User: A lone tyrosine stands out on the helical stretch of a bacterial transposase where this minibinder is modelled to sit.

Target: MSRSRRNFSAEFKTKLVLQLLKGEKELNVLATENDIQPNLLRNWKKEFLANASLAFDNKREDNLREKLAEERKEKAEYAKKVGQLTMQVDWLKKKSEEVIGPDYESKFSPKPFDD

Starting binder: SSLPERAIRMGDPELARFLIGFAESALALARLLGDREAERKARRLAELAEAFARSGSEDVLRAFAEQLARFLRLARRVLREHERRARGEPPDDD

This is the structural model for those sequences.
């Protein structure tokens, strides 16, 4: 009856998950009736619930694209900031090497207590 | 192109390698400055760089940037102290 290709439409998955959430049938009963593994139905429910908030975004595809674009923009902003700060640290490192590097005065100076 | 512009174009694996290598440079600077707090901050940068290598997470990248800004402020302060000593400034009127 069922094929091993696992070729399930979004509508079919949604229908089964909704029946499960309504409490009309137990998970194992629903899985058996539809010739699917109980774990597969459990995973569909988990995926459905994890993405349920997207259903309240009136334009689901446009909202997903907008959220992805926003994430890319924010990540790019932090990457740029890191680049700017690393340049400043590199400059500071060179400056520090000038100030603290080879002790020219120590080579010729009496050892002040300096301390 | 500038490093900030190049960093924008880096993919996650390349950026992770850059962050890891930079954390080593930050640690070297902290050791040159001789400051324990700077060294702790540089080690935190290394931890965040490794976390980014595992995750590619924007949140981890943000934490790295924030920690780097803190490290930079501290390192500047410590370097100013070294600069005063290197000029041979007289002791404060004690």
């Amino acid at each position: 009856m069922s094929r091993s290709r696992r070729n399930f439409s979004a509508e079919f998955k949604t229908k089964l998950v909704l029946q499960l959430l309504k409490g009309e049938k137990e998970l194992n009963v629903l899985a058996t009736e539809n010739d699917i593994q109980p774990n597969l139905l459990r995973n569909w429910k988990k995926e459905f619930l994890a993405n349920a908030s997207l259903a309240f975004d009136n334009k689901r595809e446009d909202n997903l694209r907008e959220k992805l674009a926003e994430e890319r923009k924010e990540k790019a902003e932090y990457a740029k900031k890191v680049g700017q700060l690393t340049m400043q640290v590199d400059w500071l490192k060179k400056k520090s090497e000038e100030v603290i590097g080879p002790d020219y005065e120590s080579k010729f100076s009496p050892k002040p207590f300096d301390d | 192109s500038s490093l900030p512009e190049r960093a924008i174009r880096m993919g996650d694996p390349e950026l992770a390698r850059f962050l890891i290598g930079f954390a080593e440079s930050a640690l070297a600077l902290a050791r040159l400055l001789g400051d324990r707090e700077a060294e702790r901050k540089a080690r935190r940068l290394a931890e965040l760089a490794e976390a980014f290598a595992r995750s590619g997470s924007e949140d981890v990248l943000r934490a790295f940037a924030e920690q780097l800004a803190r490290f930079l402020r501290l390192a500047r302060r410590v370097l100013r102290e070294h600069e005063r000593r290197a000029r041979g400034e007289p002791p404060d009127d004690d």

How should I read the variants?

Reply: Compare each with the best design so far. All structures and binding effects here are computed, not measured.

User: What does Asp12Trp do in the binder's second helix?

Reply: It is predicted to destabilize the complex severely. Asp12 forms a salt bridge with target Lys75, and with tryptophan the binder cannot be placed reliably. Lost charge, added bulk or both may be responsible.

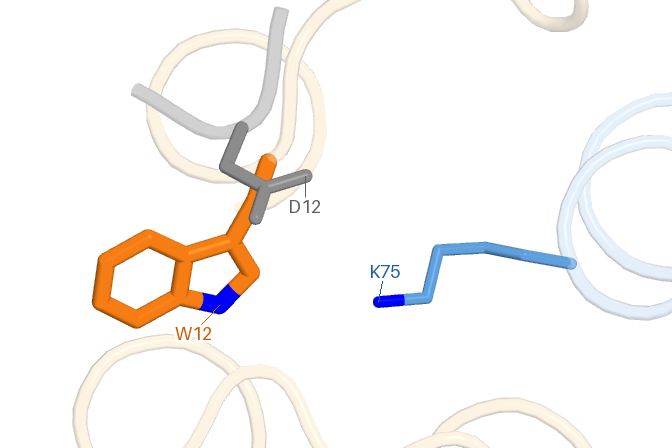
Asp12Trp beside target Lys75, with the old side chain gray, the new one orange and target residues blue. These views use one predicted model apiece and draw its polar contacts as dashes; some don't hold up in repeat predictions, and the text doesn't count them.

User: And Glu58Leu, in the fourth helix?

Reply: It comes out ahead in the prediction and is carried forward. Glu58 puts a negative charge near target Glu71 and Glu74. Leucine keeps the packing against target Glu74 and Lys75, probably while relieving repulsion. Binder Arg62 also gains a salt bridge to Glu74, although binder Phe52 loses contact with Lys75.

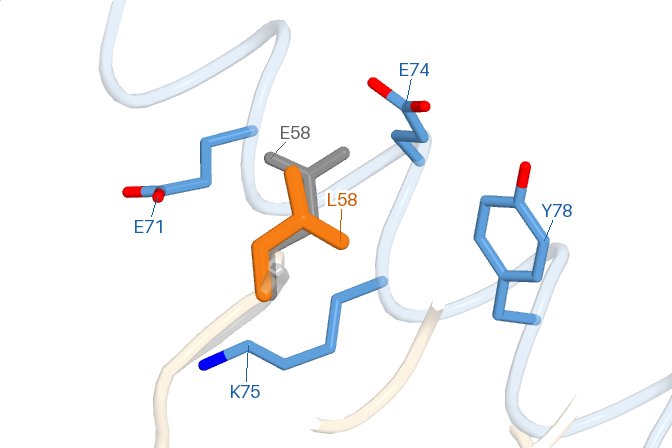
Glu58Leu near target Glu71, Glu74 and Lys75, with the old binder laid onto the new pose.

User: What about Leu32Ala, in the second helix?

Reply: It is expected to reduce affinity greatly. Leu32 rests against target Ser96, Glu97 and Ile100, whereas alanine only grazes Ser96 and Ile100. A methyl group seems too short to cover this patch.

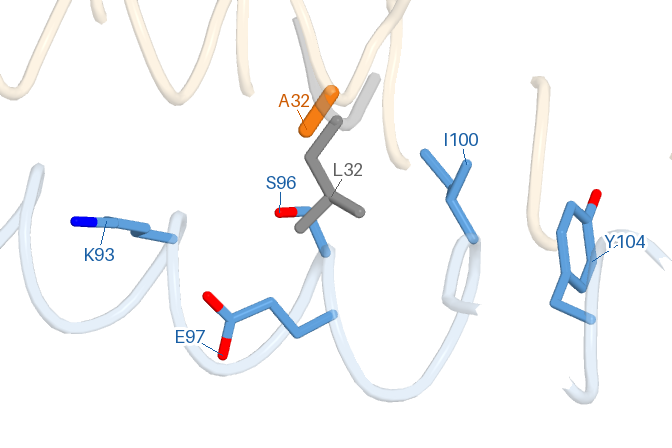
Leu32Ala with target Ser96, Glu97 and Ile100.

User: How does Pro4Val fare in the first helix?

Reply: It is predicted to be deleterious. Pro4 nestles among target Lys80, Gly83, Gln84 and Met87, while valine finds no lasting contact. Binder Leu3 and Phe18 also lose their packing on target Met87 and Thr86, suggesting that the compact ring helps seat this region.

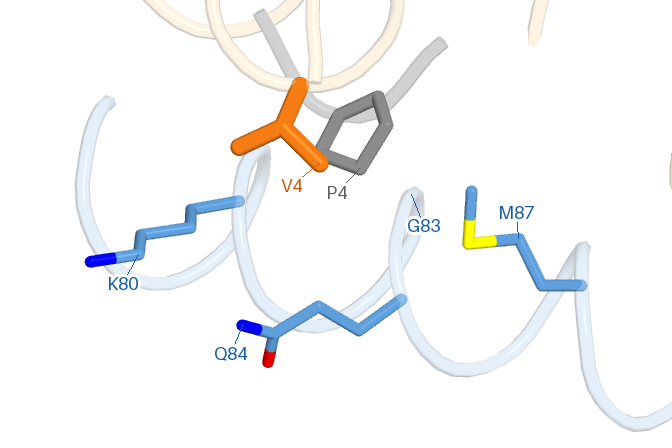
Pro4Val among target Lys80, Gly83, Gln84 and Met87.

User: What happens with Leu33Lys, in the second helix?

Reply: It comes out far behind in the prediction. Leu33 only brushes target Ser96, Ile100 and Tyr104, yet lysine leaves no dependable binding arrangement. Such light contacts do not explain so large an effect.

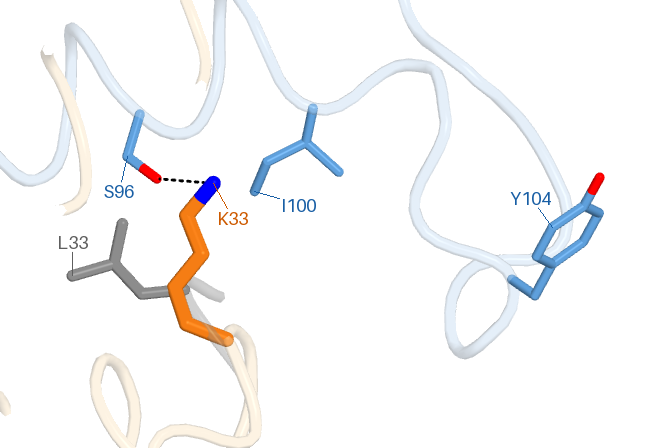
Leu33Lys near target Ser96, Ile100 and Tyr104.

User: And Pro4Gly?

Reply: It is predicted to destabilize the complex. Glycine merely skims target Lys80, Gly83 and Gln84 and misses Met87. Together with the valine trial, this suggests that proline's particular shape or rigidity matters.

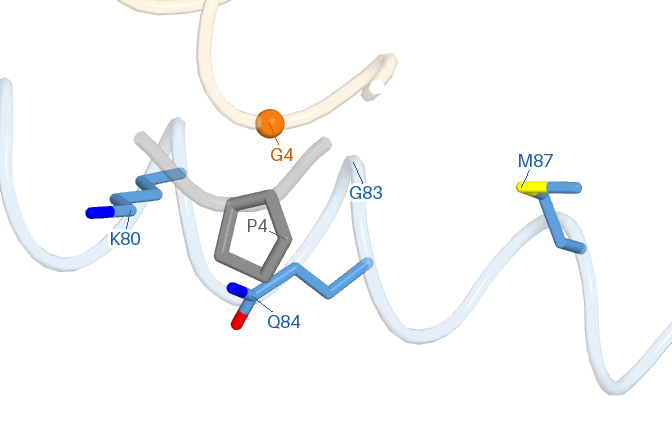
Pro4Gly with target Lys80, Gly83, Gln84 and Met87.

User: What does Ile8Ser do in the first helix?

Reply: It is expected to enhance affinity, and joins Glu58Leu in the best design so far. Isoleucine leans on target Lys80, while serine meets both Ala76 and Lys80. The smaller side chain may fit more easily against the target helix.

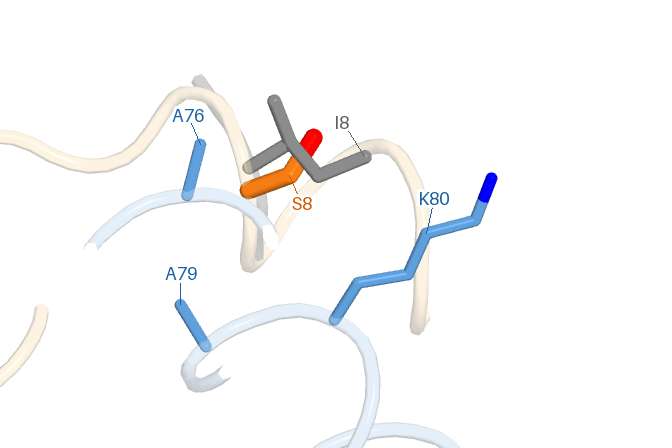
Ile8Ser beside target Ala76, Ala79 and Lys80, with the old binder overlaid on the new pose.

User: How about Leu79Ile, in the fourth helix?

Reply: It is inferior by the score. Leu79 spans target Leu92, Lys95, Ser96 and Val99, but isoleucine retains only Leu92 and Lys95. Branching closer to the backbone probably costs reach, even though the size is the same.

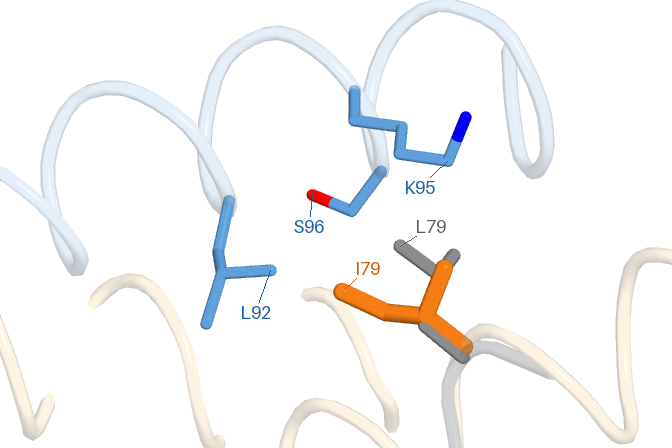
Leu79Ile near target Leu92, Lys95 and Ser96, with the old binder superimposed on the new pose.

User: And Leu33Asn?

Reply: It is predicted to be deleterious. Asparagine replaces leucine's glancing contacts with a hydrogen bond to target Ser96, so the contacts alone do not account for the result. Since lysine also falls behind, a hydrophobic residue here may support the binder's own fold.

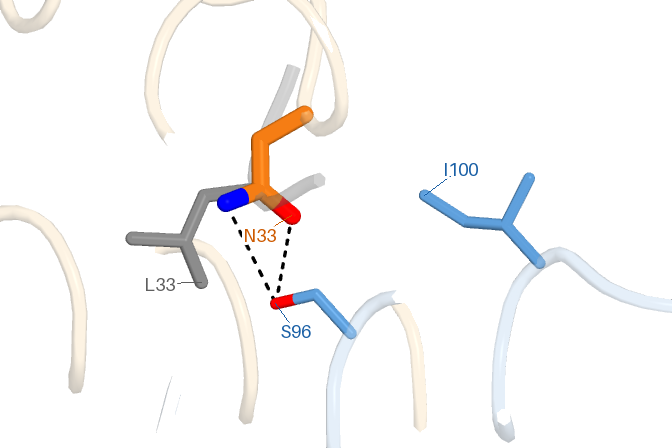
Leu33Asn beside target Ser96 and Ile100.

User: What comes of Phe64Val, in the fourth helix?

Reply: It is predicted to be neutral, so Phe64 stays. The ring lies against target Val82, which valine scarcely reaches. That contact apparently contributes little.

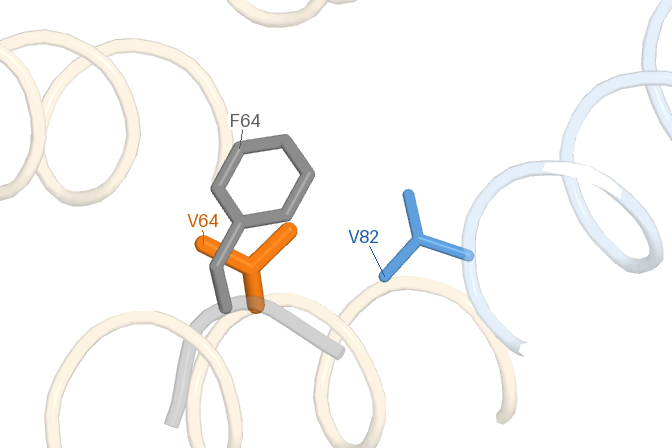
Phe64Val opposite target Val82.

User: What about Ser8Asn?

Reply: It comes out behind in the prediction. Asparagine touches target Ala76 and hydrogen-bonds to its backbone, but gives up serine's packing on target Lys80. With both isoleucine and asparagine trailing serine, small size looks like the useful feature.

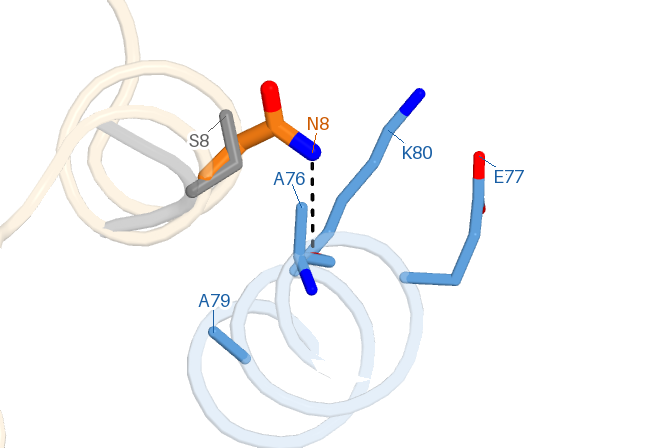
Ser8Asn with target Ala76, Glu77, Ala79 and Lys80.

User: And Gly56Gln, in the loop before the fourth helix?

Reply: It is about level by the score, and glycine is retained. Either residue hydrogen-bonds to target Lys75 through its backbone, which may be why adding a side chain matters little.

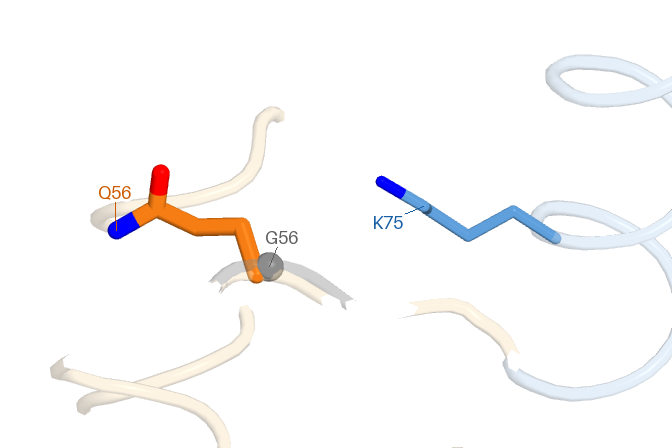
Gly56Gln near target Lys75, with the old binder laid onto the new pose.

User: How does Phe22Thr fare in the second helix?

Reply: It is predicted to stabilize the complex, making Ile8Ser/Phe22Thr/Glu58Leu the best design so far. Phenylalanine lies against target Thr86 and Val89. Threonine gives up Val89 but both touches and hydrogen-bonds to Thr86, plausibly a better match for that hydroxyl. Binder Leu3 and Leu19 also gain contacts with target Thr86 and Val82, respectively, perhaps because the bulky ring is gone.

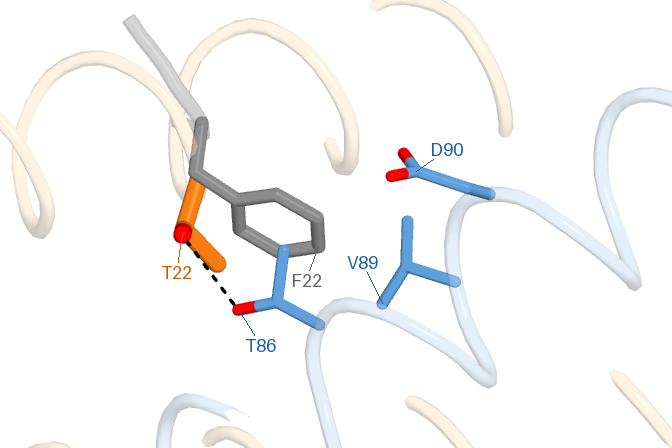
Phe22Thr beside target Thr86, Val89 and Asp90.

User: What does Leu32Gln do?

Reply: It is expected to leave affinity about the same, so leucine stays. Glutamine loses the packing on target Glu97 and Ile100, but remains against Ser96 and adds a hydrogen bond to it, which may compensate.

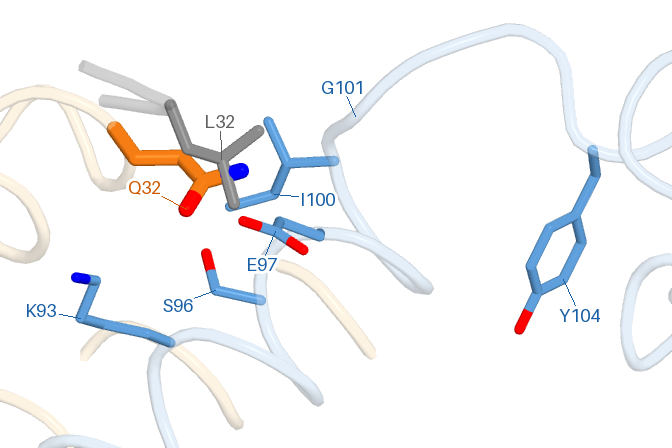
Leu32Gln among target Ser96, Glu97 and Ile100.

User: And Phe64Pro?

Reply: It is expected to reduce affinity. Proline does not maintain the contact with target Val82, and binder Gly56 loses its hydrogen bond to target Lys75. Because valine is tolerated with little contact, the likelier cause is proline distorting the fourth helix.

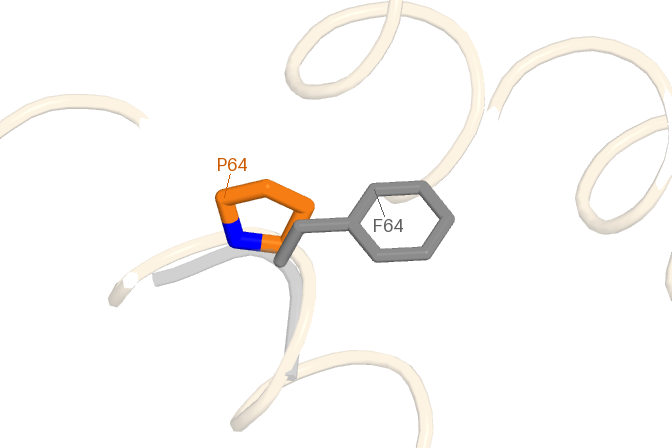
Phe64Pro with the old binder overlaid on the new pose and no target residue close enough to draw.

User: What about Leu32Arg?

Reply: It comes out roughly even in the prediction and is not adopted. Arginine loses target Glu97 but still covers Ser96 and Ile100, and hydrogen-bonds to the backbone of target Gly101. Set beside alanine and glutamine, it suggests that reach matters more than hydrophobicity here.

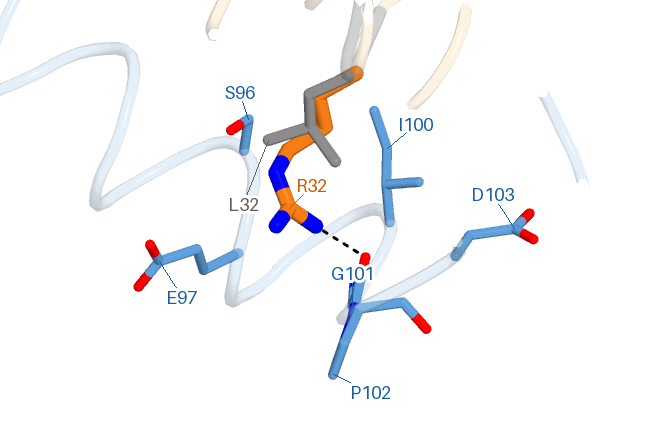
Leu32Arg near target Ser96, Ile100 and Gly101, with the old binder superimposed on the new pose.

User: How does Ala69Ile fare in the fourth helix?

Reply: It is predicted to be neutral, so alanine remains. Isoleucine turns a faint touch on target Leu85 into fuller packing. Binder Leu68 already covers that residue, so there may be little to gain.

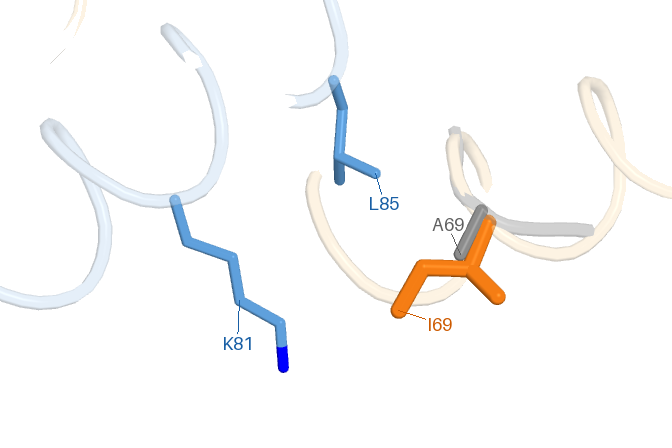
Ala69Ile beside target Lys81 and Leu85, with the old binder laid onto the new pose.

User: And Ala69Met?

Reply: It is about equal by the score and is not kept. Methionine also reaches target Leu85 better than alanine does, again suggesting that extra contact here adds little.

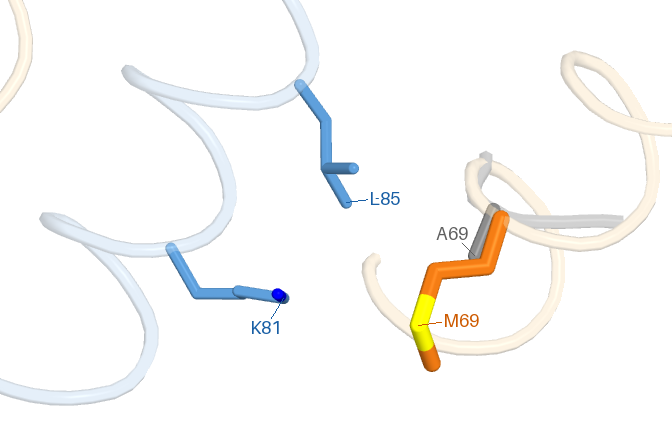
Ala69Met with target Lys81 and Leu85.

User: Which design is best overall?

Reply: Ile8Ser/Phe22Thr/Glu58Leu, which comes out far ahead of the start in the prediction and has a confidently modelled interface.

Its sequence: SSLPERASRMGDPELARFLIGTAESALALARLLGDREAERKARRLAELAEAFARSGSLDVLRAFAEQLARFLRLARRVLREHERRARGEPPDDD

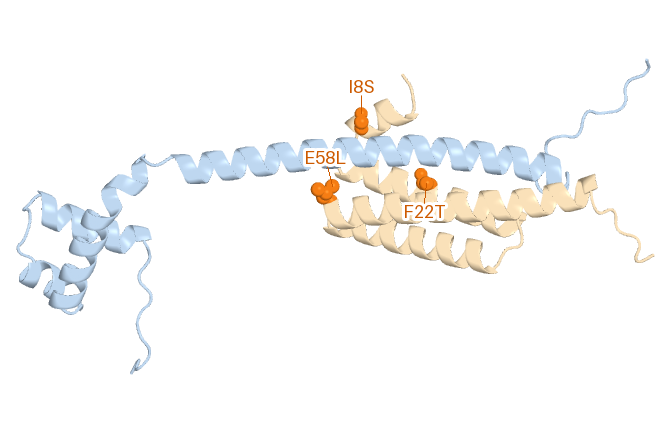
The whole final complex, with the target pale blue, the binder pale orange and the side chains that differ from the start as orange spheres.

User: What does this target want from a binder?

Reply: The predictions favor close packing along the target's helical face, with polar groups matched to their neighbors. On the binder, that means proline at position 4, aspartate at 12 facing target Lys75, leucine at 33 and 79, and a side chain at 32 long enough to reach the patch around target Ser96. They also favor a small serine at 8, threonine at 22 to pair with target Thr86, and an uncharged leucine at 58 beside target Glu71 and Glu74. Binder Leu61, Arg62 and Ala65 cover the site's tyrosine, Tyr78, though no trial tests them.

The predictions argue against tryptophan at binder position 12, alanine at 32, polar replacements at 33, a negative charge at 58 and proline within the helix at 64. An added contact alone is not enough: more packing at 69 brings no predicted gain, and asparagine at 8 or 33 falls behind despite its new hydrogen bond.